User: How can an antibody grip a surface where acidic and basic side chains lie among exposed hydrophobic ones? The target is a DUF433 domain-containing protein from an Ignavibacteria bacterium, and the binder is an Fv.

Target: MSKVINIDPEIMSGAPVFAGSRVTIKTFFDYLEQGHSIEDFLEGFPSVSREQVLNLLDLARQTLTCKEKLSMIYEDIVR

Starting design: VH: QVQLQQSGPGLVKPSQTLSLTCTVAGGSISSSGYAWSWIRQPAGKGLEWIGRISYSGRTHYNPSLKSRVTISVDTSKNQFSLRLSSVTAEDTAVYYCARIDIHTLDTQGVLDVWGKGTTVTVSS VL: AIRMTQSPSSLSASVGDRVTITCQASQDIEDMVNWYQQKPGKAPKLLIYVASNLHTGVPSRFSGSGFGTDFTFTISSLQPEDIATYYCQQDYLLPLTFGQGTKLEIK

Model: It has to cover the hydrophobic patches while giving partners to the charges it buries. Every structure and change in binding here is predicted, not measured. HC and LC mark the binder's heavy and light chains, and numbering runs sequentially along each chain.

User: Is binding preserved, improved or reduced following HC S54->I/LC Y92->W?

Model: Greatly reduced, in the prediction. HC S54 hydrogen-bonds to target E43, and LC Y92 to target K26 and D30. Both substitutions remove a hydroxyl, but the variant has no reliable pose to show which matters.

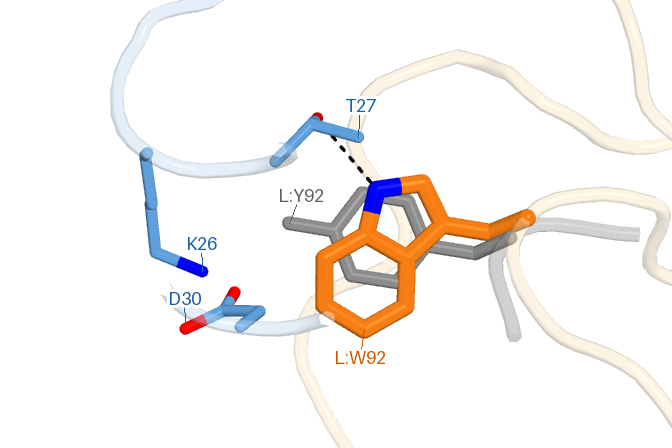
LC Y92->W, with the old side chain gray, the new one orange and target K26, T27 and D30 blue. Each close-up shows one of several predicted models, with close polar atoms joined by dashes; some don't hold up in repeat predictions, and the text doesn't count them.

User: If HC A35->F/HC Q108->T/LC L94->I were the only difference from the start, would binding remain the same?

Model: No, it is predicted to increase, making this the running best. HC F35 rests against target E43 and G44, plausibly filling space that alanine leaves empty. HC T108 keeps glutamine's hydrogen bond to target Y31, while LC I94 trades a backbone hydrogen bond to target H36 for packing. The credit cannot be divided among them.

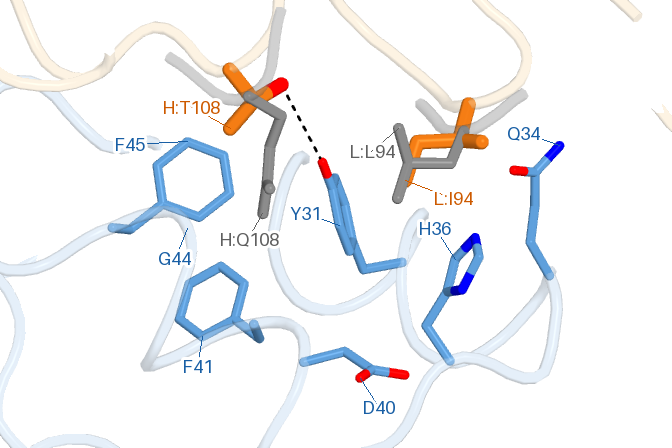
HC Q108->T/LC L94->I near target Y31, H36, G44 and F45.

User: With LC D28->E/LC Y92->F, would the binder hold on more firmly?

Model: No, far less firmly by prediction, with no dependable pose. LC D28 bonds to target K26 through its backbone, which a longer side chain might shift, and phenylalanine lacks the hydroxyl that LC Y92 offers target K26 and D30.

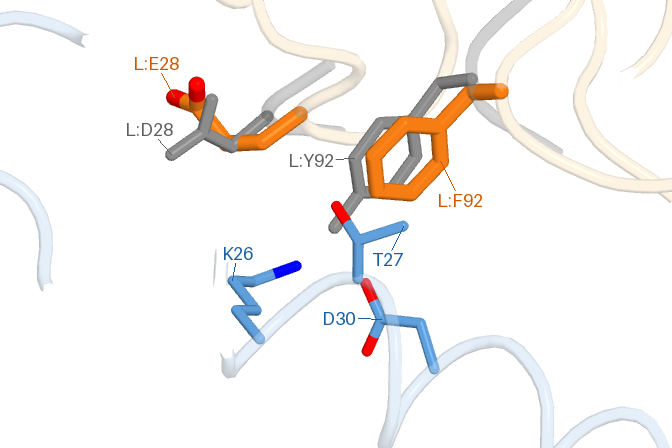
LC D28->E/LC Y92->F beside target K26, T27 and D30.

User: What happens to binding following HC S56->P/HC I102->V/LC E30->G?

Model: Predicted binding is preserved, and the running best stands. Hydrogen bonds from HC S56 to target E43 and LC E30 to target T24 disappear, while HC V102 settles against target G44 and P46. Those bonds may be dispensable, or new packing may offset them.

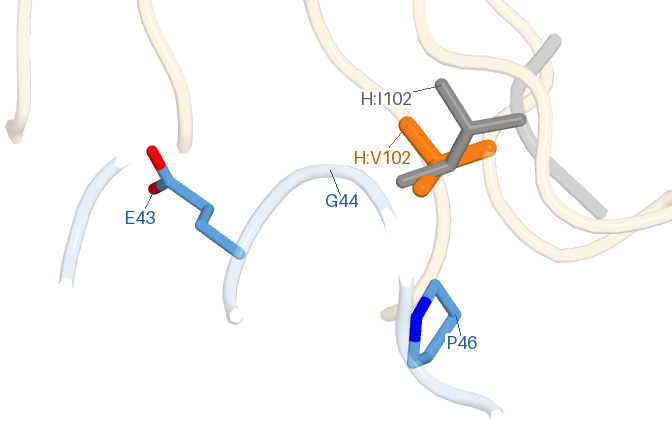
HC I102->V near target E43, G44 and P46.

User: Would binding remain the same with HC S54->M/HC I102->T/LC L93->R?

Model: No, it is predicted to fall steeply, leaving no trustworthy pose. Methionine cannot replace the HC S54 hydroxyl at target E43, and arginine puts charge where LC L93 lies against target D30, Y31 and Q34. HC I102 has little contact to lose.

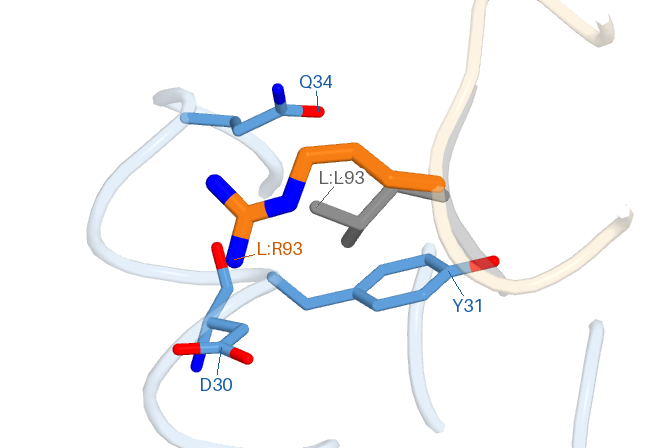
LC L93->R, laid onto the earlier design's pose, with target D30, Y31 and Q34.

User: Would HC R58->K/HC D106->Y give a firmer hold?

Model: No, the computed hold is far weaker and the pose uncertain. HC R58 forms salt bridges with target D40 and E43, which lysine may struggle to span. Tyrosine may be too bulky where HC D106 meets target V23 and hydrogen-bonds to target S47.

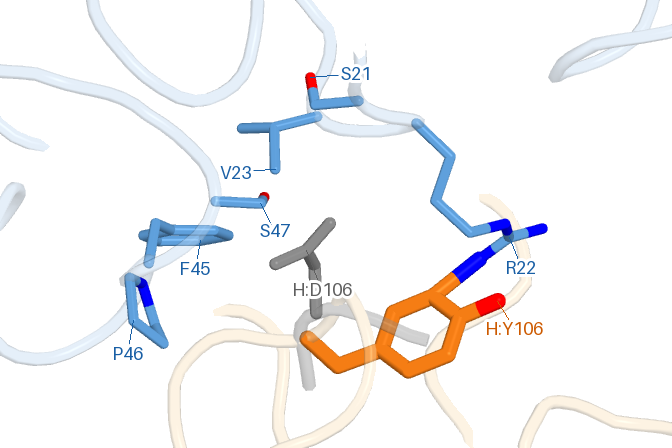
HC D106->Y near target R22, V23 and S47.

User: Is binding preserved, improved or reduced following HC I102->D/HC D106->S?

Model: Sharply reduced in the model, which finds no convincing pose. Serine may fall short of the HC D106 contacts with target V23 and S47, and HC D102 might be repelled by target E43.

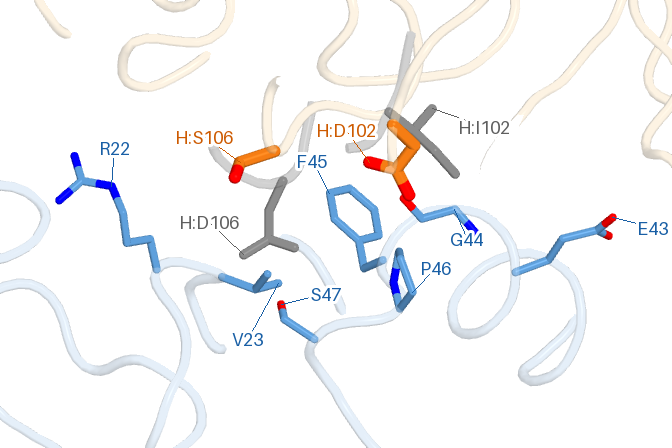
HC I102->D/HC D106->S near target V23, E43, P46 and S47.

User: If only HC Y55->S/HC H103->N changed, would binding stay the same?

Model: No, it is expected to increase, and both substitutions carry forward. HC S55 gives up tyrosine's packing on target E43, and HC N103 only grazes target P46, where histidine has no steady contact. HC T108 gains a hydrogen bond to the target G44 backbone, so the benefit may be indirect.

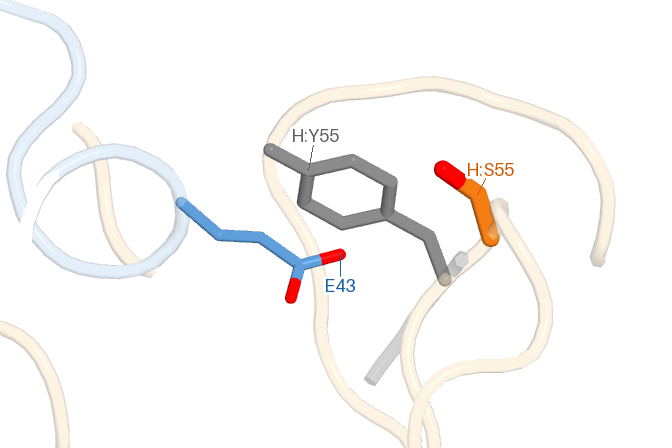
HC Y55->S beside target E43.

User: Would LC E30->S/LC Y92->A make the grip firmer?

Model: No, the predicted grip is about as firm, so neither is kept. LC S30 still touches target M12 but loses target T24. Alanine drops tyrosine's hydrogen bonds to target K26 and D30, while LC Q27 picks up the latter. The tyrosine therefore seems replaceable, at least in this combination.

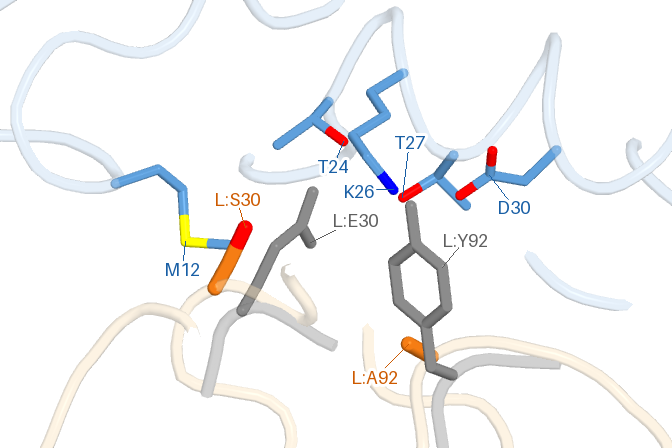
LC E30->S/LC Y92->A near target M12, T24, K26 and D30.

User: How does binding fare following HC L105->N/LC L93->E?

Model: It is predicted to be much reduced, without a reliable pose. HC L105 bonds to target R22 through its backbone, as asparagine also could. Replacing LC L93 puts a carboxylate where leucine packs beside target D30, suggesting repulsion.

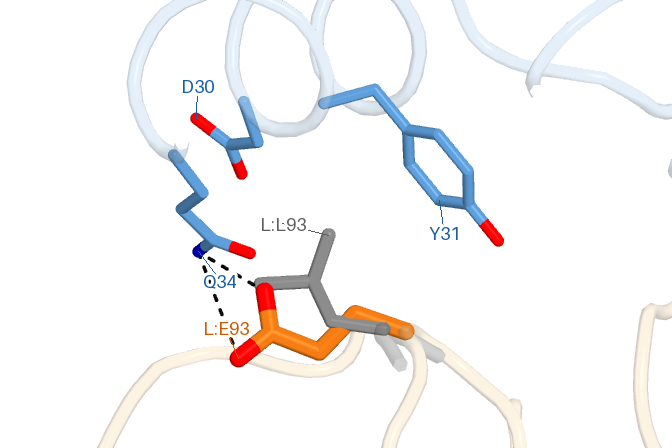
LC L93->E beside target D30, Y31 and Q34.

User: Would HC D106->H/LC D28->Q leave binding unchanged?

Model: No, computed binding drops a long way. HC D106 hydrogen-bonds to target S47 and the target R22 backbone, whereas histidine merely brushes that arginine. LC Q28 likewise loses aspartate's backbone bond and packing at target K26.

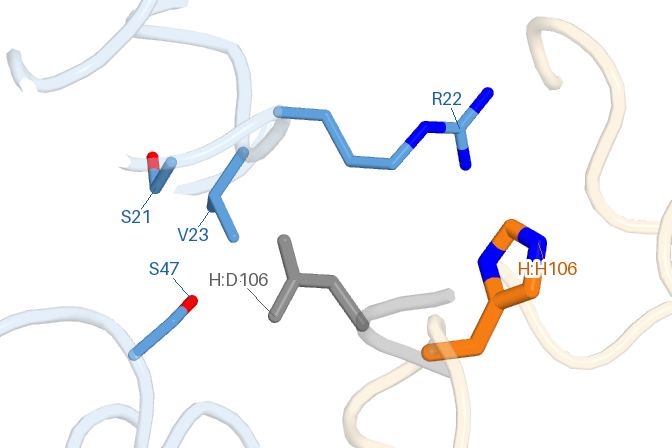
HC D106->H near target R22, V23 and S47.

User: With HC S56->R/LC V50->Q, would the binder hold on more firmly?

Model: No, much less firmly, as modelled. HC R56 turns a hydrogen bond with target E43 into a salt bridge, and LC Q50, like valine, hardly reaches target R22. However, HC L105 and HC D106 lose their hydrogen bonds to that arginine, which may outweigh the new charge pair.

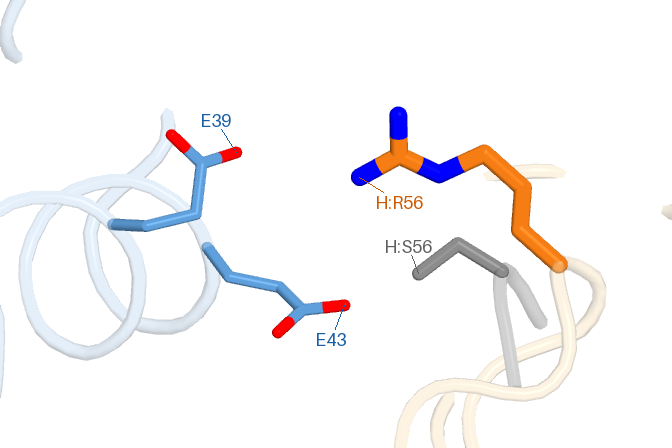
HC S56->R beside target E39 and E43.

User: Is binding preserved, improved or reduced following HC N103->P/LC D28->E?

Model: Greatly reduced, by prediction. HC P103 skims target P46 as asparagine does, but LC E28 loses the backbone bond to target K26. Bonds from HC S54 to target E43 and HC L105 to target R22 also vanish, suggesting a wider shift.

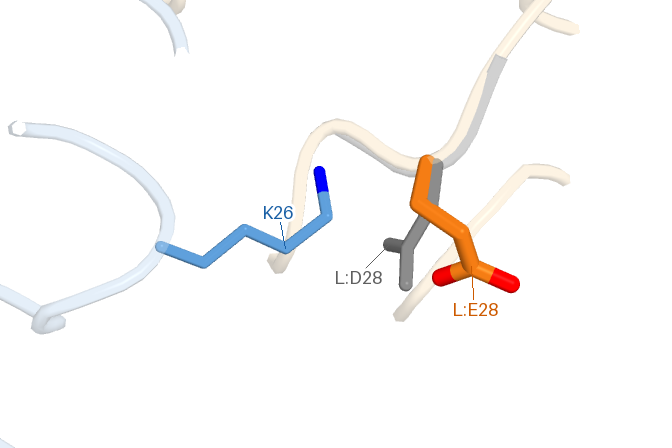
LC D28->E beside target K26.

User: If HC I102->V/HC N103->Y were the only difference, would binding remain the same?

Model: No, a large decrease is predicted. Valine retains the packing on target P46, while tyrosine loses asparagine's faint contact there. HC D106 and HC T108 lose their bonds to the target backbone, perhaps because the loop rearranges around the larger ring.

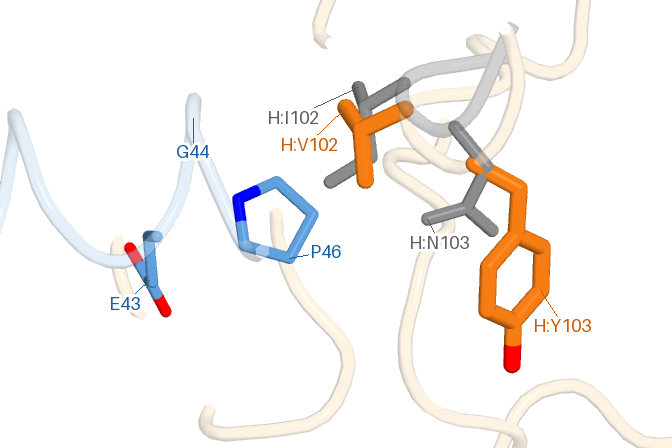
HC I102->V/HC N103->Y near target E43, G44 and P46.

User: Would HC T104->L/HC T107->S give a firmer hold?

Model: Yes, the predicted hold is firmer, and this becomes the running best. Before and after, HC position 104 has no steady contact and HC position 107 only grazes target G44. The contacts do not explain the gain.

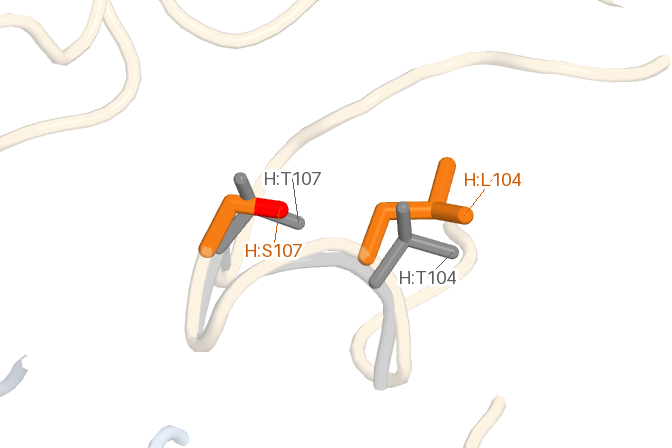
HC T104->L/HC T107->S, with no target residue close enough to draw.

User: What becomes of binding following HC I102->V/HC T108->Q/LC L93->G?

Model: Modelled binding is much reduced. Valine adds contact with target G44, and glutamine hydrogen-bonds to target Y31 instead of the target G44 backbone. Glycine removes leucine's packing on target D30, Y31 and Q34, a plausible cause that this variant cannot isolate.

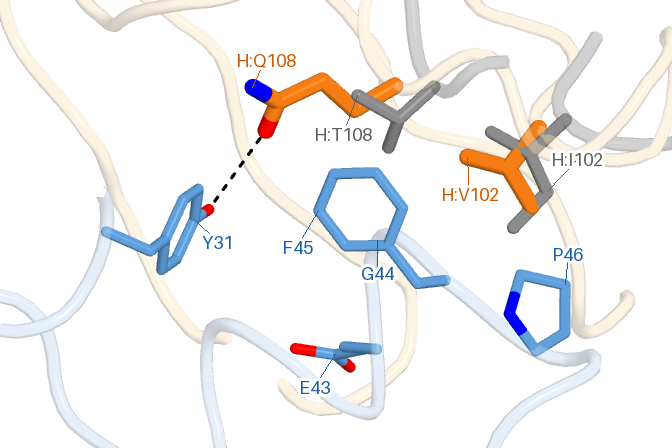
HC I102->V/HC T108->Q near target Y31, G44, F45 and P46.

User: Would binding stay the same with HC H60->N/HC L105->D?

Model: No, it is expected to fall sharply. HC N60 keeps the hydrogen bond to target D40 but loses histidine's packing. HC D105 exchanges leucine's packing and backbone bond at target R22 for a salt bridge, which may not repay the cost of stripping water from the charges.

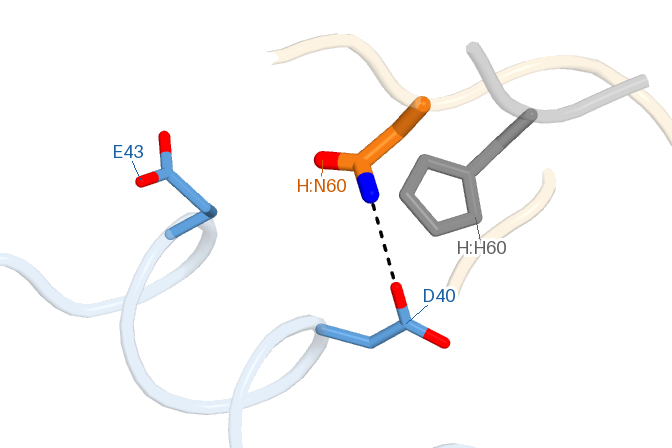
HC H60->N beside target D40 and E43.

User: Which design is best overall, and what does this target want?

Model: The best carries HC A35->F/HC Y55->S/HC H103->N/HC T104->L/HC T107->S/HC Q108->T/LC L94->I and is predicted to bind far better than the start, with a confidently modelled interface.

Final design: VH: QVQLQQSGPGLVKPSQTLSLTCTVAGGSISSSGYFWSWIRQPAGKGLEWIGRISSSGRTHYNPSLKSRVTISVDTSKNQFSLRLSSVTAEDTAVYYCARIDINLLDSTGVLDVWGKGTTVTVSS VL: AIRMTQSPSSLSASVGDRVTITCQASQDIEDMVNWYQQKPGKAPKLLIYVASNLHTGVPSRFSGSGFGTDFTFTISSLQPEDIATYYCQQDYLIPLTFGQGTKLEIK

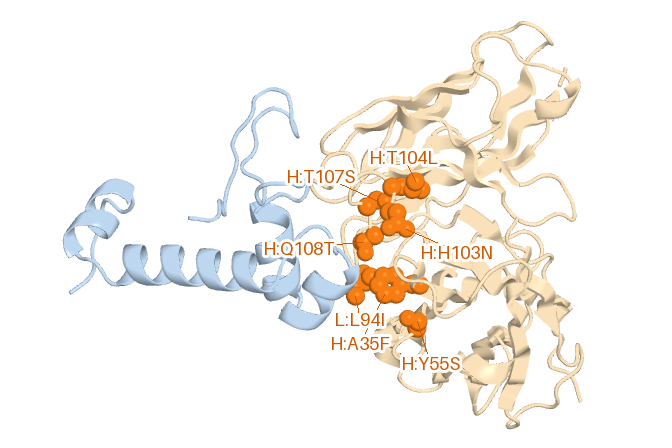
The final complex, with the target pale blue, the binder pale orange and side chains that differ from the start as orange spheres.

Because the substitutions come in groups, each position's preference is an inference. Around target D40 and E43, the predictions favor a small hydroxyl at HC S54, a positive charge at HC R58 and rings at HC F35 and HC H60. They favor short polar side chains at HC D106 and HC T108 to bond with the target backbone. Target R22 suits packing from HC L105 and an acid at LC D31, while target K26 suits LC D28. Hydrophobic LC L93 and LC I94 cover target Y31, and LC F67 covers target M12.

HC S56, LC E30 and LC Y92 tolerate some smaller or nonpolar replacements. The predictions disfavor replacing HC D106, lengthening LC D28, hydrophobic bulk at HC S54, charge or glycine at LC L93, and new salt bridges that cost existing packing and backbone hydrogen bonds.